Shaping a minibinder for a ribonuclease P protein

Let us begin with a phenylalanine on a loop of our target, with five of the binder's side chains gathered around it. The target is the protein component of ribonuclease P from Cytophagales, and the binder is an 86-residue helical minibinder.

Here is the target: MFNFPVSERLKSKKIIKQLFSKGKDEFVFPLKVKFILHQTPSSVPPQVLFTVPKRNFKHAVDRNAIKRLLKEAYRLNKHLLKDKAGNYKIATIGFVYIAKEKLPFERIQRKTILIFERFNEKTS

And here is the starting binder: GDDEPFTDEQWDVIDKFDSYKDPEDKLAFVKELIKKGEKEAVRTLRRMLRLFFDYLDDEEYKEEAEEENEEEVEKLREILKLLEAQ

Backbone model:
């Protein structure tokens, strides 16, 4: 039940620019997260972007390893973004990994959960 | 130095800072640490926030940094200035 299909991966440069210029912010170290909401809650799952800055990780292998951890933490916990009606308030979400070290999955997952819980508190 | 992993004790401080939803509560927490002379906690948060602002200064993300003139980022800047003054 923890699907994360390619259709949920954000690729539009226009939407990515809007996400970073107009998106709502949440910061929970090592994650900076940006959100754009639906006008009305929708059954359509969020479009998701994961970014690992080259400045902190020069080798693509390390950046891809971190992206896999971010994707897995999201995949396992995105159900927290559904309301009781099965709808999503978030249309677009972007993750930026700002630590200089590759952190264990457990820490990344715990901080991802905290962000989603905080979002639910703010939008209730 | 700045590249070493945070210890468990340092993570406790980071987690506490992150537990505050409102940036004003984060600021109050940092002021209390400074008042109590909690030097290790101050150093930990200073290092963490420097990582955040190093990201904003990154050449790849400069356009984002200019567009991120939001109230939360300005409050985190204020907090970092207090931590750097210690």

That phenylalanine is the target's Phe29. Nearby strands offer Phe27, Val96 and Ile98, and the site is rich in lysine and arginine. Every structure and binding change here is a computational prediction, not an observation. Each trial mutates the best design so far, the incumbent, and only an improvement is carried forward.

Trial 1 changes valine 42 to isoleucine and glutamate 68 to aspartate. Val42 has no lasting target contact, while Glu68 forms a salt bridge with the target's Lys32. In the prediction, the change seems to do little. Ile42 also makes no lasting contact, and the shorter Asp68 loses the bridge while staying near the target's negative Asp25. That bridge may be worth little at this stage.

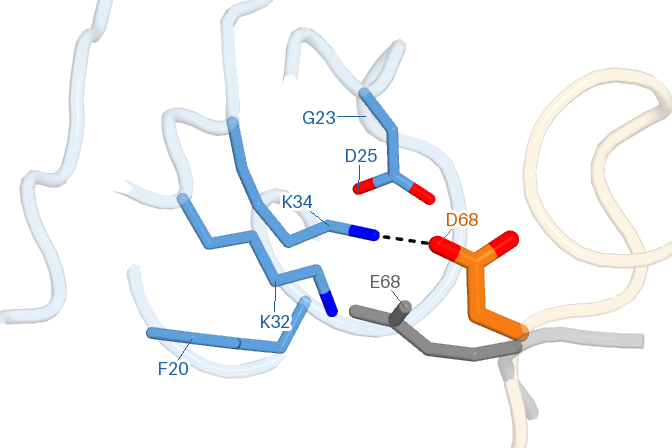
Glutamate 68 to aspartate, with the old side chain gray, the new one orange, and target residues including Asp25, Lys32 and Lys34 blue. Throughout, dashed lines are the polar contacts of just the one model drawn; the description keeps to bonds found in a majority of the models.

Trial 2 takes lysine 26 to phenylalanine. The lysine sits near another positive charge, the target's Arg118. Swap in the ring and the binder ends up weaker in the model. No reliable bound arrangement emerges, so the contacts cannot explain why removing an apparent repulsion hurts.

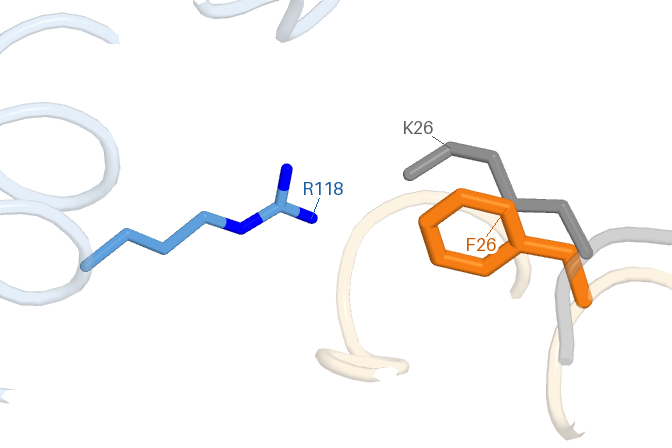
Lysine 26 to phenylalanine, beside the target's Arg118.

Trial 3 combines aspartate 18 to glutamate with glutamate 63 to asparagine. Asp18 rests against the target's Val28, hydrogen-bonds to the Phe29 backbone, pairs with Lys111 and bonds through its own backbone to Arg118. Glu63 has no regular partner. Following these mutations, predicted binding is reduced, and the binder's placement becomes uncertain. An extra methylene may spoil a close fit at 18, though either mutation could be responsible.

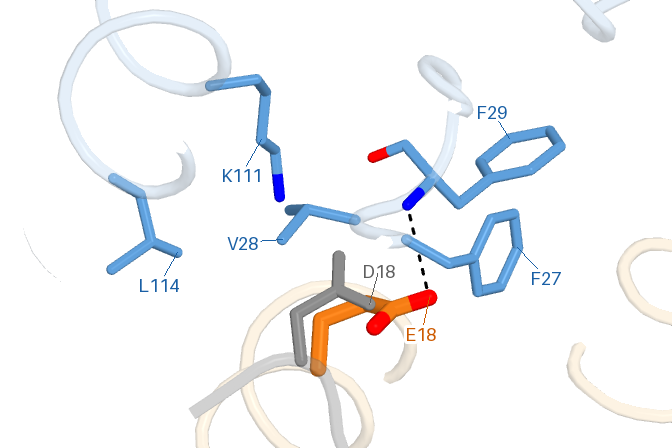
Aspartate 18 to glutamate, with the target's Val28, Phe29 and Lys111.

Trial 4 changes tryptophan 11 to phenylalanine, where the tryptophan lies against the target's Phe29, Leu103 and Arg107. According to the prediction, this leaves the binder about as good at holding the target. The smaller ring keeps all three partners, suggesting that one aromatic ring suffices. The incumbent keeps its tryptophan.

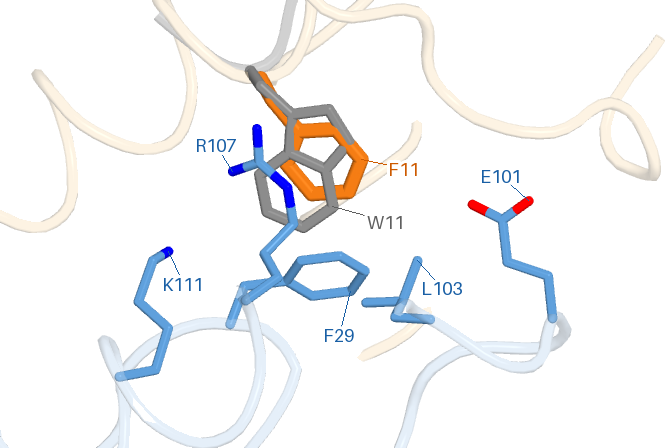
Tryptophan 11 to phenylalanine, among the target's Phe29, Leu103 and Arg107.

Trial 5 takes aspartate 18 to tyrosine and leucine 76 to isoleucine. Asp18 holds its polar network around the target's Phe29 and Lys111, and Leu76 grazes Phe27. The change seems to hurt predicted binding, and no dependable complex forms. A bulky ring probably fits poorly against the target's backbone, although its effect is not isolated.

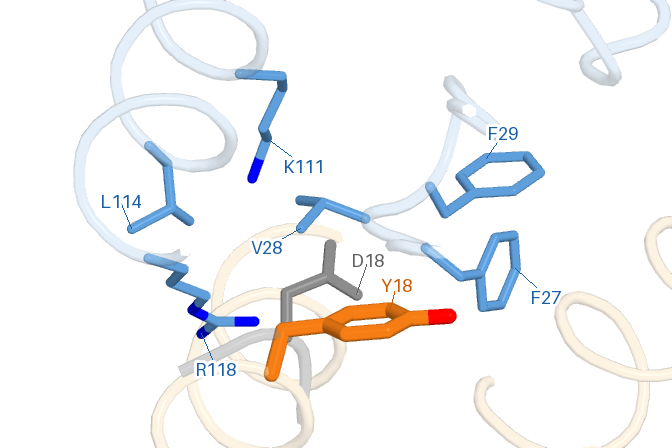
Aspartate 18 to tyrosine, with the target's Val28, Phe29, Lys111 and Arg118.

Trial 6 changes phenylalanine 52 to tryptophan and glutamate 60 to tryptophan. Phe52 nestles among the target's Phe27, Lys32 and Ile98, while Glu60 brushes Lys54. Swap in both and we end up with a weaker predicted binder, without a settled position. Perhaps the space at 52 cannot take a double ring, but position 60 may contribute.

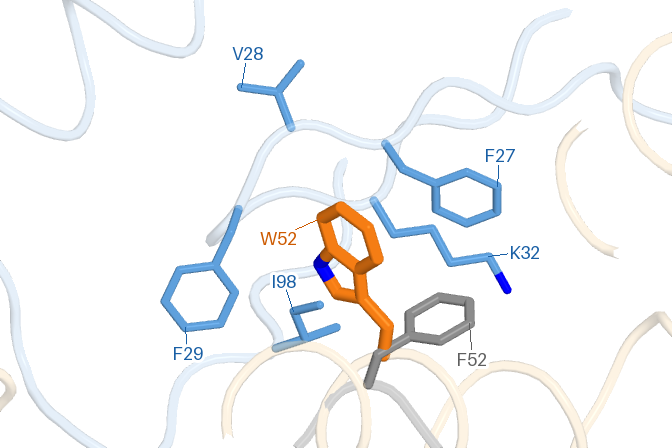
Phenylalanine 52 to tryptophan, with the target's Phe27, Lys32 and Ile98.

Trial 7 pairs isoleucine 14 to asparagine with glutamate 60 to glutamine. Ile14 presses on the target's Phe29, and Glu60 only just reaches Lys54. Following the pair, computed binding is reduced, and the docking is unclear. I suspect the polar amide disrupts the greasy cluster around Phe29, though we cannot separate the two mutations.

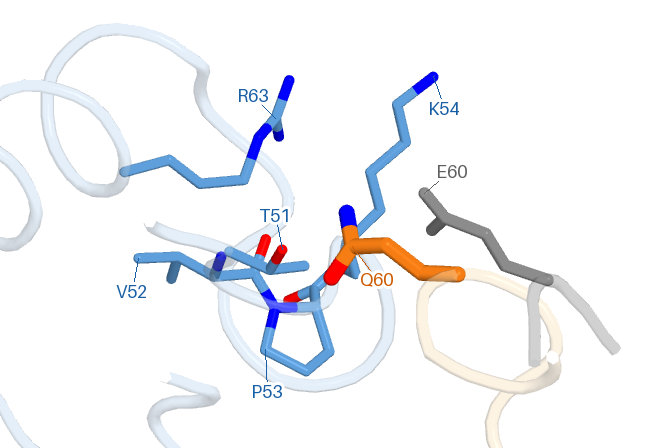
Glutamate 60 to glutamine, overlaid on the earlier design's pose near the target's Pro53 and Lys54.

Trial 8 changes aspartate 18 to asparagine and glutamate 64 to alanine. Asp18, remember, bridges to the target's Lys111, and Glu64 skims Phe20. According to the prediction, these mutations make the binder better at holding the target, and both enter the incumbent.

Asn18 gives up the salt bridge but keeps the target's Val28, Phe29 and Arg118 as partners, while Ala64 settles against Phe20. The binder's Pro5 and Asp15 each lose a contact. Given the glutamate and tyrosine variants, size and hydrogen bonding may matter more than charge at 18, but the gain could equally come from alanine's nonpolar contact.

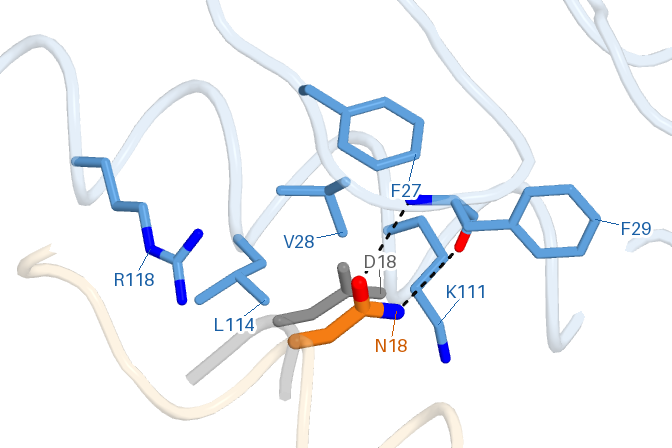
Aspartate 18 to asparagine, with the target's Val28, Phe29, Lys111 and Arg118.

Trial 9 takes lysine 26 to glutamate and tyrosine 55 to lysine. Lys26 neighbors the target's Arg118, and Tyr55 covers Lys32, Val96 and Ile98. The change seems to hurt predicted binding badly, leaving no trustworthy pose. Lysine at 55 would put a charge on hydrophobic surface beside another lysine. Still, replacing Lys26 hurt on its own earlier, so both may matter.

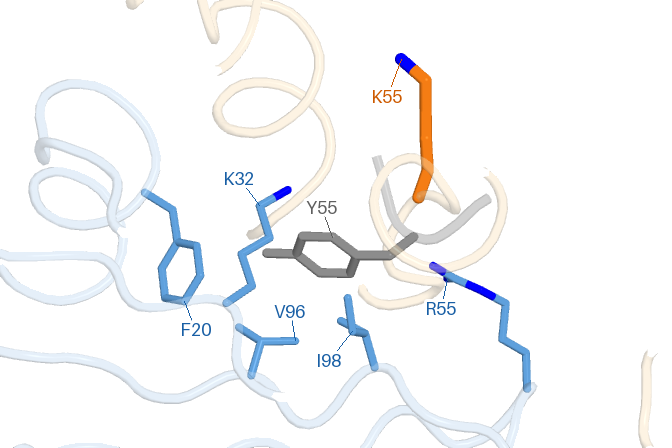
Tyrosine 55 to lysine, with the target's Lys32, Val96 and Ile98.

Trial 10 changes leucine 49 to glutamate, at a third-helix position in light contact with the target's Phe27. Swap in the acid and the binder ends up far weaker in the model, which cannot place it reliably. So faint a contact hardly explains that. The leucine may support the binder's own fold, or a charge may be costly beside this hydrophobic patch.

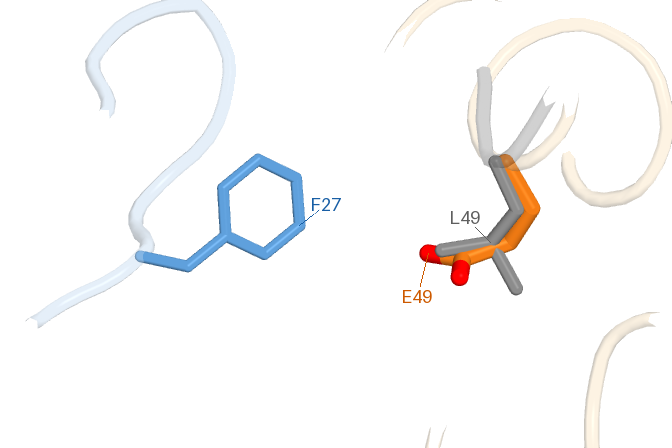
Leucine 49 to glutamate, overlaid on the earlier design's pose beside the target's Phe27.

Trial 11 takes phenylalanine 52 to tyrosine, amid the target's Phe27, Lys32 and Ile98. Following this mutation, predicted binding is enhanced, and Tyr52 joins the incumbent. The ring keeps its partners, and the residue adds a hydrogen bond to the target's Asp25. Elsewhere, the binder's Met48 gains contact with Phe27 and its Asp57 pairs with Arg55, while its Tyr55 leaves Ile98. Tyrosine plausibly preserves the fit while offering a hydroxyl to the patch's polar edge.

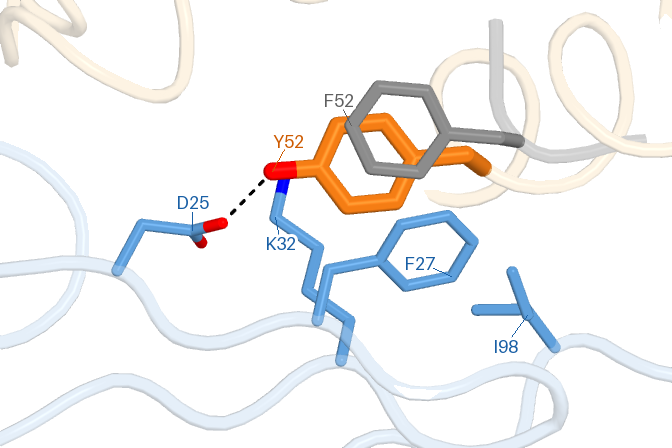
Phenylalanine 52 to tyrosine, with the target's Asp25, Phe27, Lys32 and Ile98.

Trial 12 combines lysine 21 to serine with glutamate 67 to glycine. Lys21 leans on the target's Arg118 and pairs with Glu121, while Glu67 grazes the target's Ser21. According to the prediction, the pair makes the binder far better at holding the target, and we keep both.

The new serine still touches Arg118, and Gly67 lightly meets the target from Phe20 to Gly23, plus Asp25 and Lys34. The binder's Asp15 gains a bridge to Arg107, its Ser19 backbone bonds to Arg118, and its Tyr55 regains Ile98. The recent links from Tyr52 to Asp25 and Asp57 to Arg55 disappear. Smaller residues may let the whole binder seat better, though neither earns the credit alone.

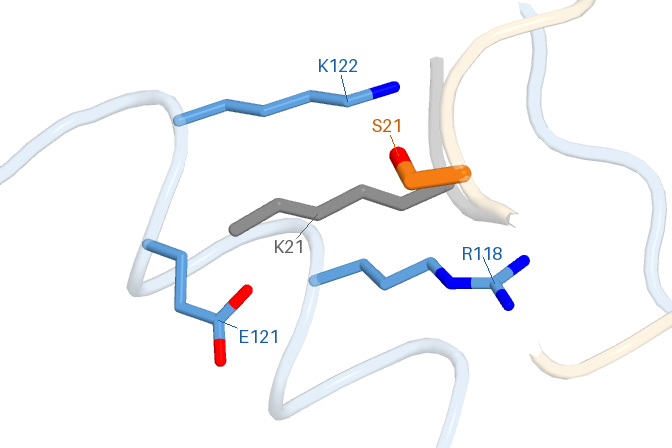
Lysine 21 to serine, with the target's Arg118, Glu121 and Lys122.

Trial 13 changes glutamate 72 to arginine, where the glutamate just brushes the target's Asp25. The change seems to hurt greatly in the model. Arg72 does form a salt bridge and a hydrogen bond with Asp25, but it also approaches the target's positive Lys122. Meanwhile, the binder's Glu60 loses its bond to the Lys54 backbone, and its Tyr61 loses a bond to Thr51 and contact with Val96. One attractive pairing apparently comes at the expense of the wider fit.

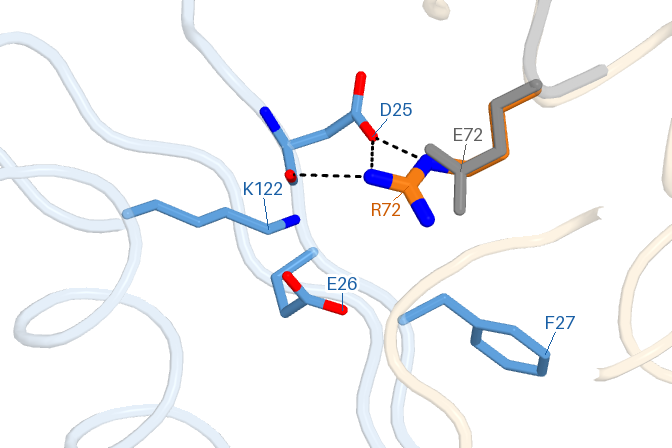
Glutamate 72 to arginine, with the target's Asp25 and Lys122.

Trial 14 joins glutamate 68 to threonine with glutamate 72 to arginine. Both glutamates lie near the target's Asp25, and Glu68 now bridges to Lys32 and Lys34. Swap in the pair and the predicted binder ends up far weaker. Thr68 makes neither bridge, Arg72 again sits near the target's Lys122, and the binder's Glu60 loses its hydrogen bond. Since arginine alone is so damaging, threonine's share is unclear.

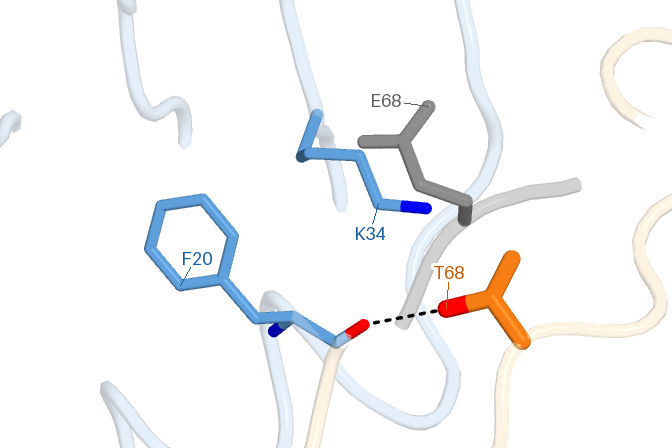
Glutamate 68 to threonine, near the target's Phe20 and Lys34, with the old binder overlaid on the new pose.

Trial 15 takes aspartate 58 to asparagine and glutamate 68 to threonine. Asp58 rests on the target's Arg55, and Glu68 holds its two lysines. Following these mutations, modelled binding is reduced. Asn58 keeps its contact, but Thr68 merely skims the target's Ser21 and Lys22, and the binder's Asp54, Glu60 and Tyr61 lose hydrogen bonds. Removing two acids probably weakens attraction to this basic surface.

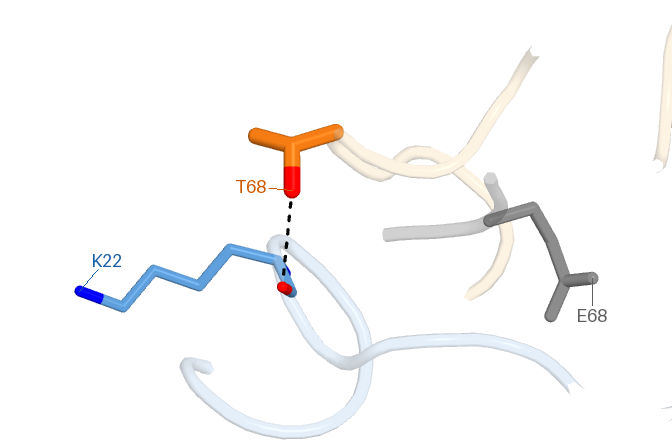
Glutamate 68 to threonine, near the target's Lys22, with the old binder overlaid on the new pose.

Trial 16 changes tyrosine 55 to phenylalanine and aspartate 58 to asparagine. Tyr55 lies across the target's Lys32, Val96 and Ile98, and Asp58 against Arg55. According to the prediction, the binder becomes worse at holding the target. Phe55 trades Lys32 for Pro53, Asn58 scarcely reaches Arg55, and the binder's Glu60 and Tyr61 lose their hydrogen bonds. New contacts elsewhere apparently cannot compensate, and either the missing hydroxyl or the missing charge could be the cause.

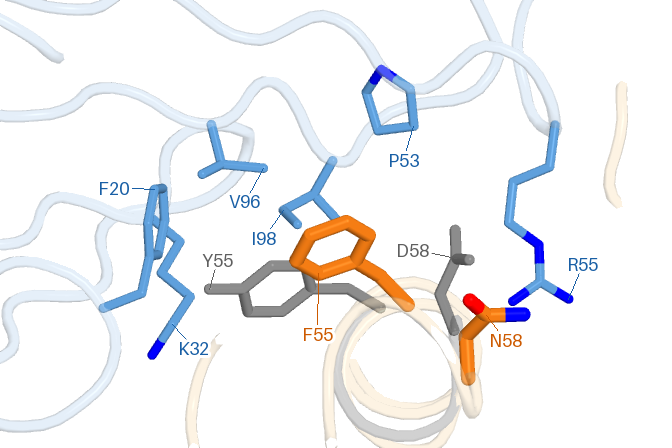
Tyrosine 55 to phenylalanine and aspartate 58 to asparagine, with the target's Lys32, Pro53, Arg55, Val96 and Ile98.

Trial 17 pairs proline 5 to arginine with aspartate 57 to tyrosine. The old residues lightly touch the target's Glu101 and Arg55, respectively. The change seems to do next to nothing for predicted binding, so the incumbent stays. Arg5 lies against Glu101, Tyr57 finds no regular partner, and the binder's Asp3 loses its bridge to Lys100. These positions may be tolerant, or the effects may cancel.

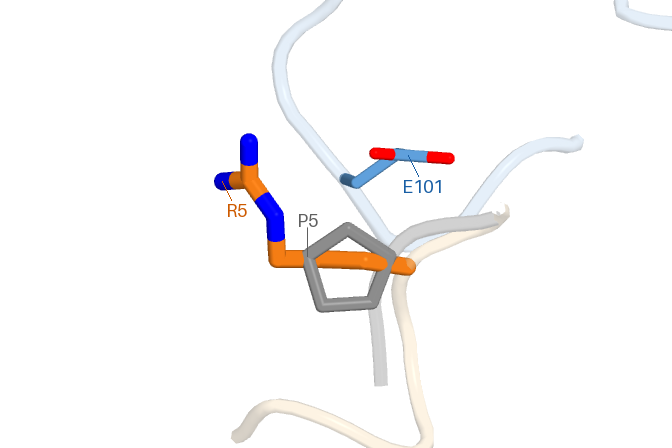
Proline 5 to arginine, beside the target's Glu101.

Trial 18 takes glutamate 63 to lysine and leucine 76 to tyrosine. Glu63 now sits against the target's Lys17, Phe20 and Ser21, while Leu76 grazes Phe27. Swap in both and the binder ends up weaker by prediction. Tyr76 makes fuller contact with Phe27, but Lys63 retains only a glancing touch on Lys17, and the binder's Glu60 and Tyr61 again lose their hydrogen bonds. Repulsion between the lysines is plausible, though the larger ring could also shift the binder.

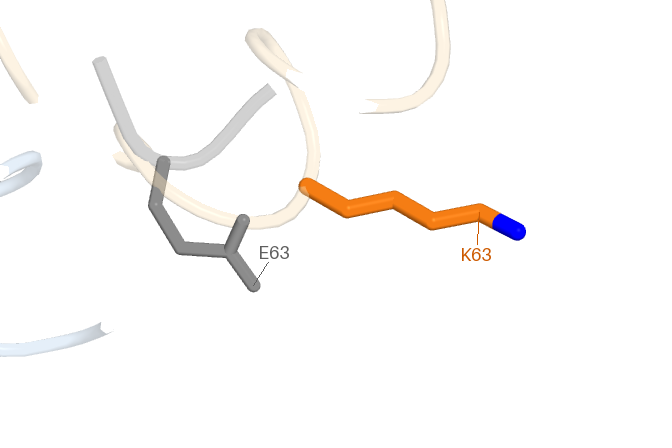
Glutamate 63 to lysine, with the old binder overlaid on the new pose and no target residue near enough to draw.

Our best design is therefore the one from trial 12, with a confidently modelled interface and far better predicted binding than the start. It carries aspartate 18 to asparagine, lysine 21 to serine, phenylalanine 52 to tyrosine, glutamate 64 to alanine and glutamate 67 to glycine.

Here is its sequence: GDDEPFTDEQWDVIDKFNSYSDPEDKLAFVKELIKKGEKEAVRTLRRMLRLYFDYLDDEEYKEAAEGENEEEVEKLREILKLLEAQ

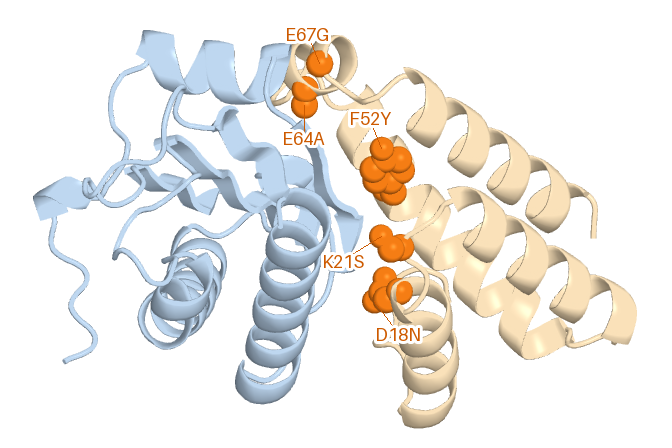
The final complex, with the target pale blue, the binder pale orange, and side chains that differ from the start as orange spheres.

So what does this target want? The predictions favor a hydrophobic collar around its Phe29, built from binder positions 6, 11, 14, 48 and 51, with either tryptophan or phenylalanine at 11. They favor tyrosines at 52 and 55 over the target's strands, and a short hydrogen-bonding side chain at 18. Small residues at 21, 64 and 67 accompany the gains, though none is tested alone.

Around that center, they favor acids at binder positions 15, 54, 58, 63 and 68, facing the target's lysines and arginines, and an undisturbed loop at Glu60 and Tyr61, whose contacts repeatedly slip in weaker variants. Allowing for the paired mutations, they argue against extra bulk at 18, tryptophan at 52, polarity at 14, charge at 49 or 55, positive residues at 63 or 72, and replacing the binder's Lys26. Above all, they favor preserving the fit of the whole interface over adding any one salt bridge.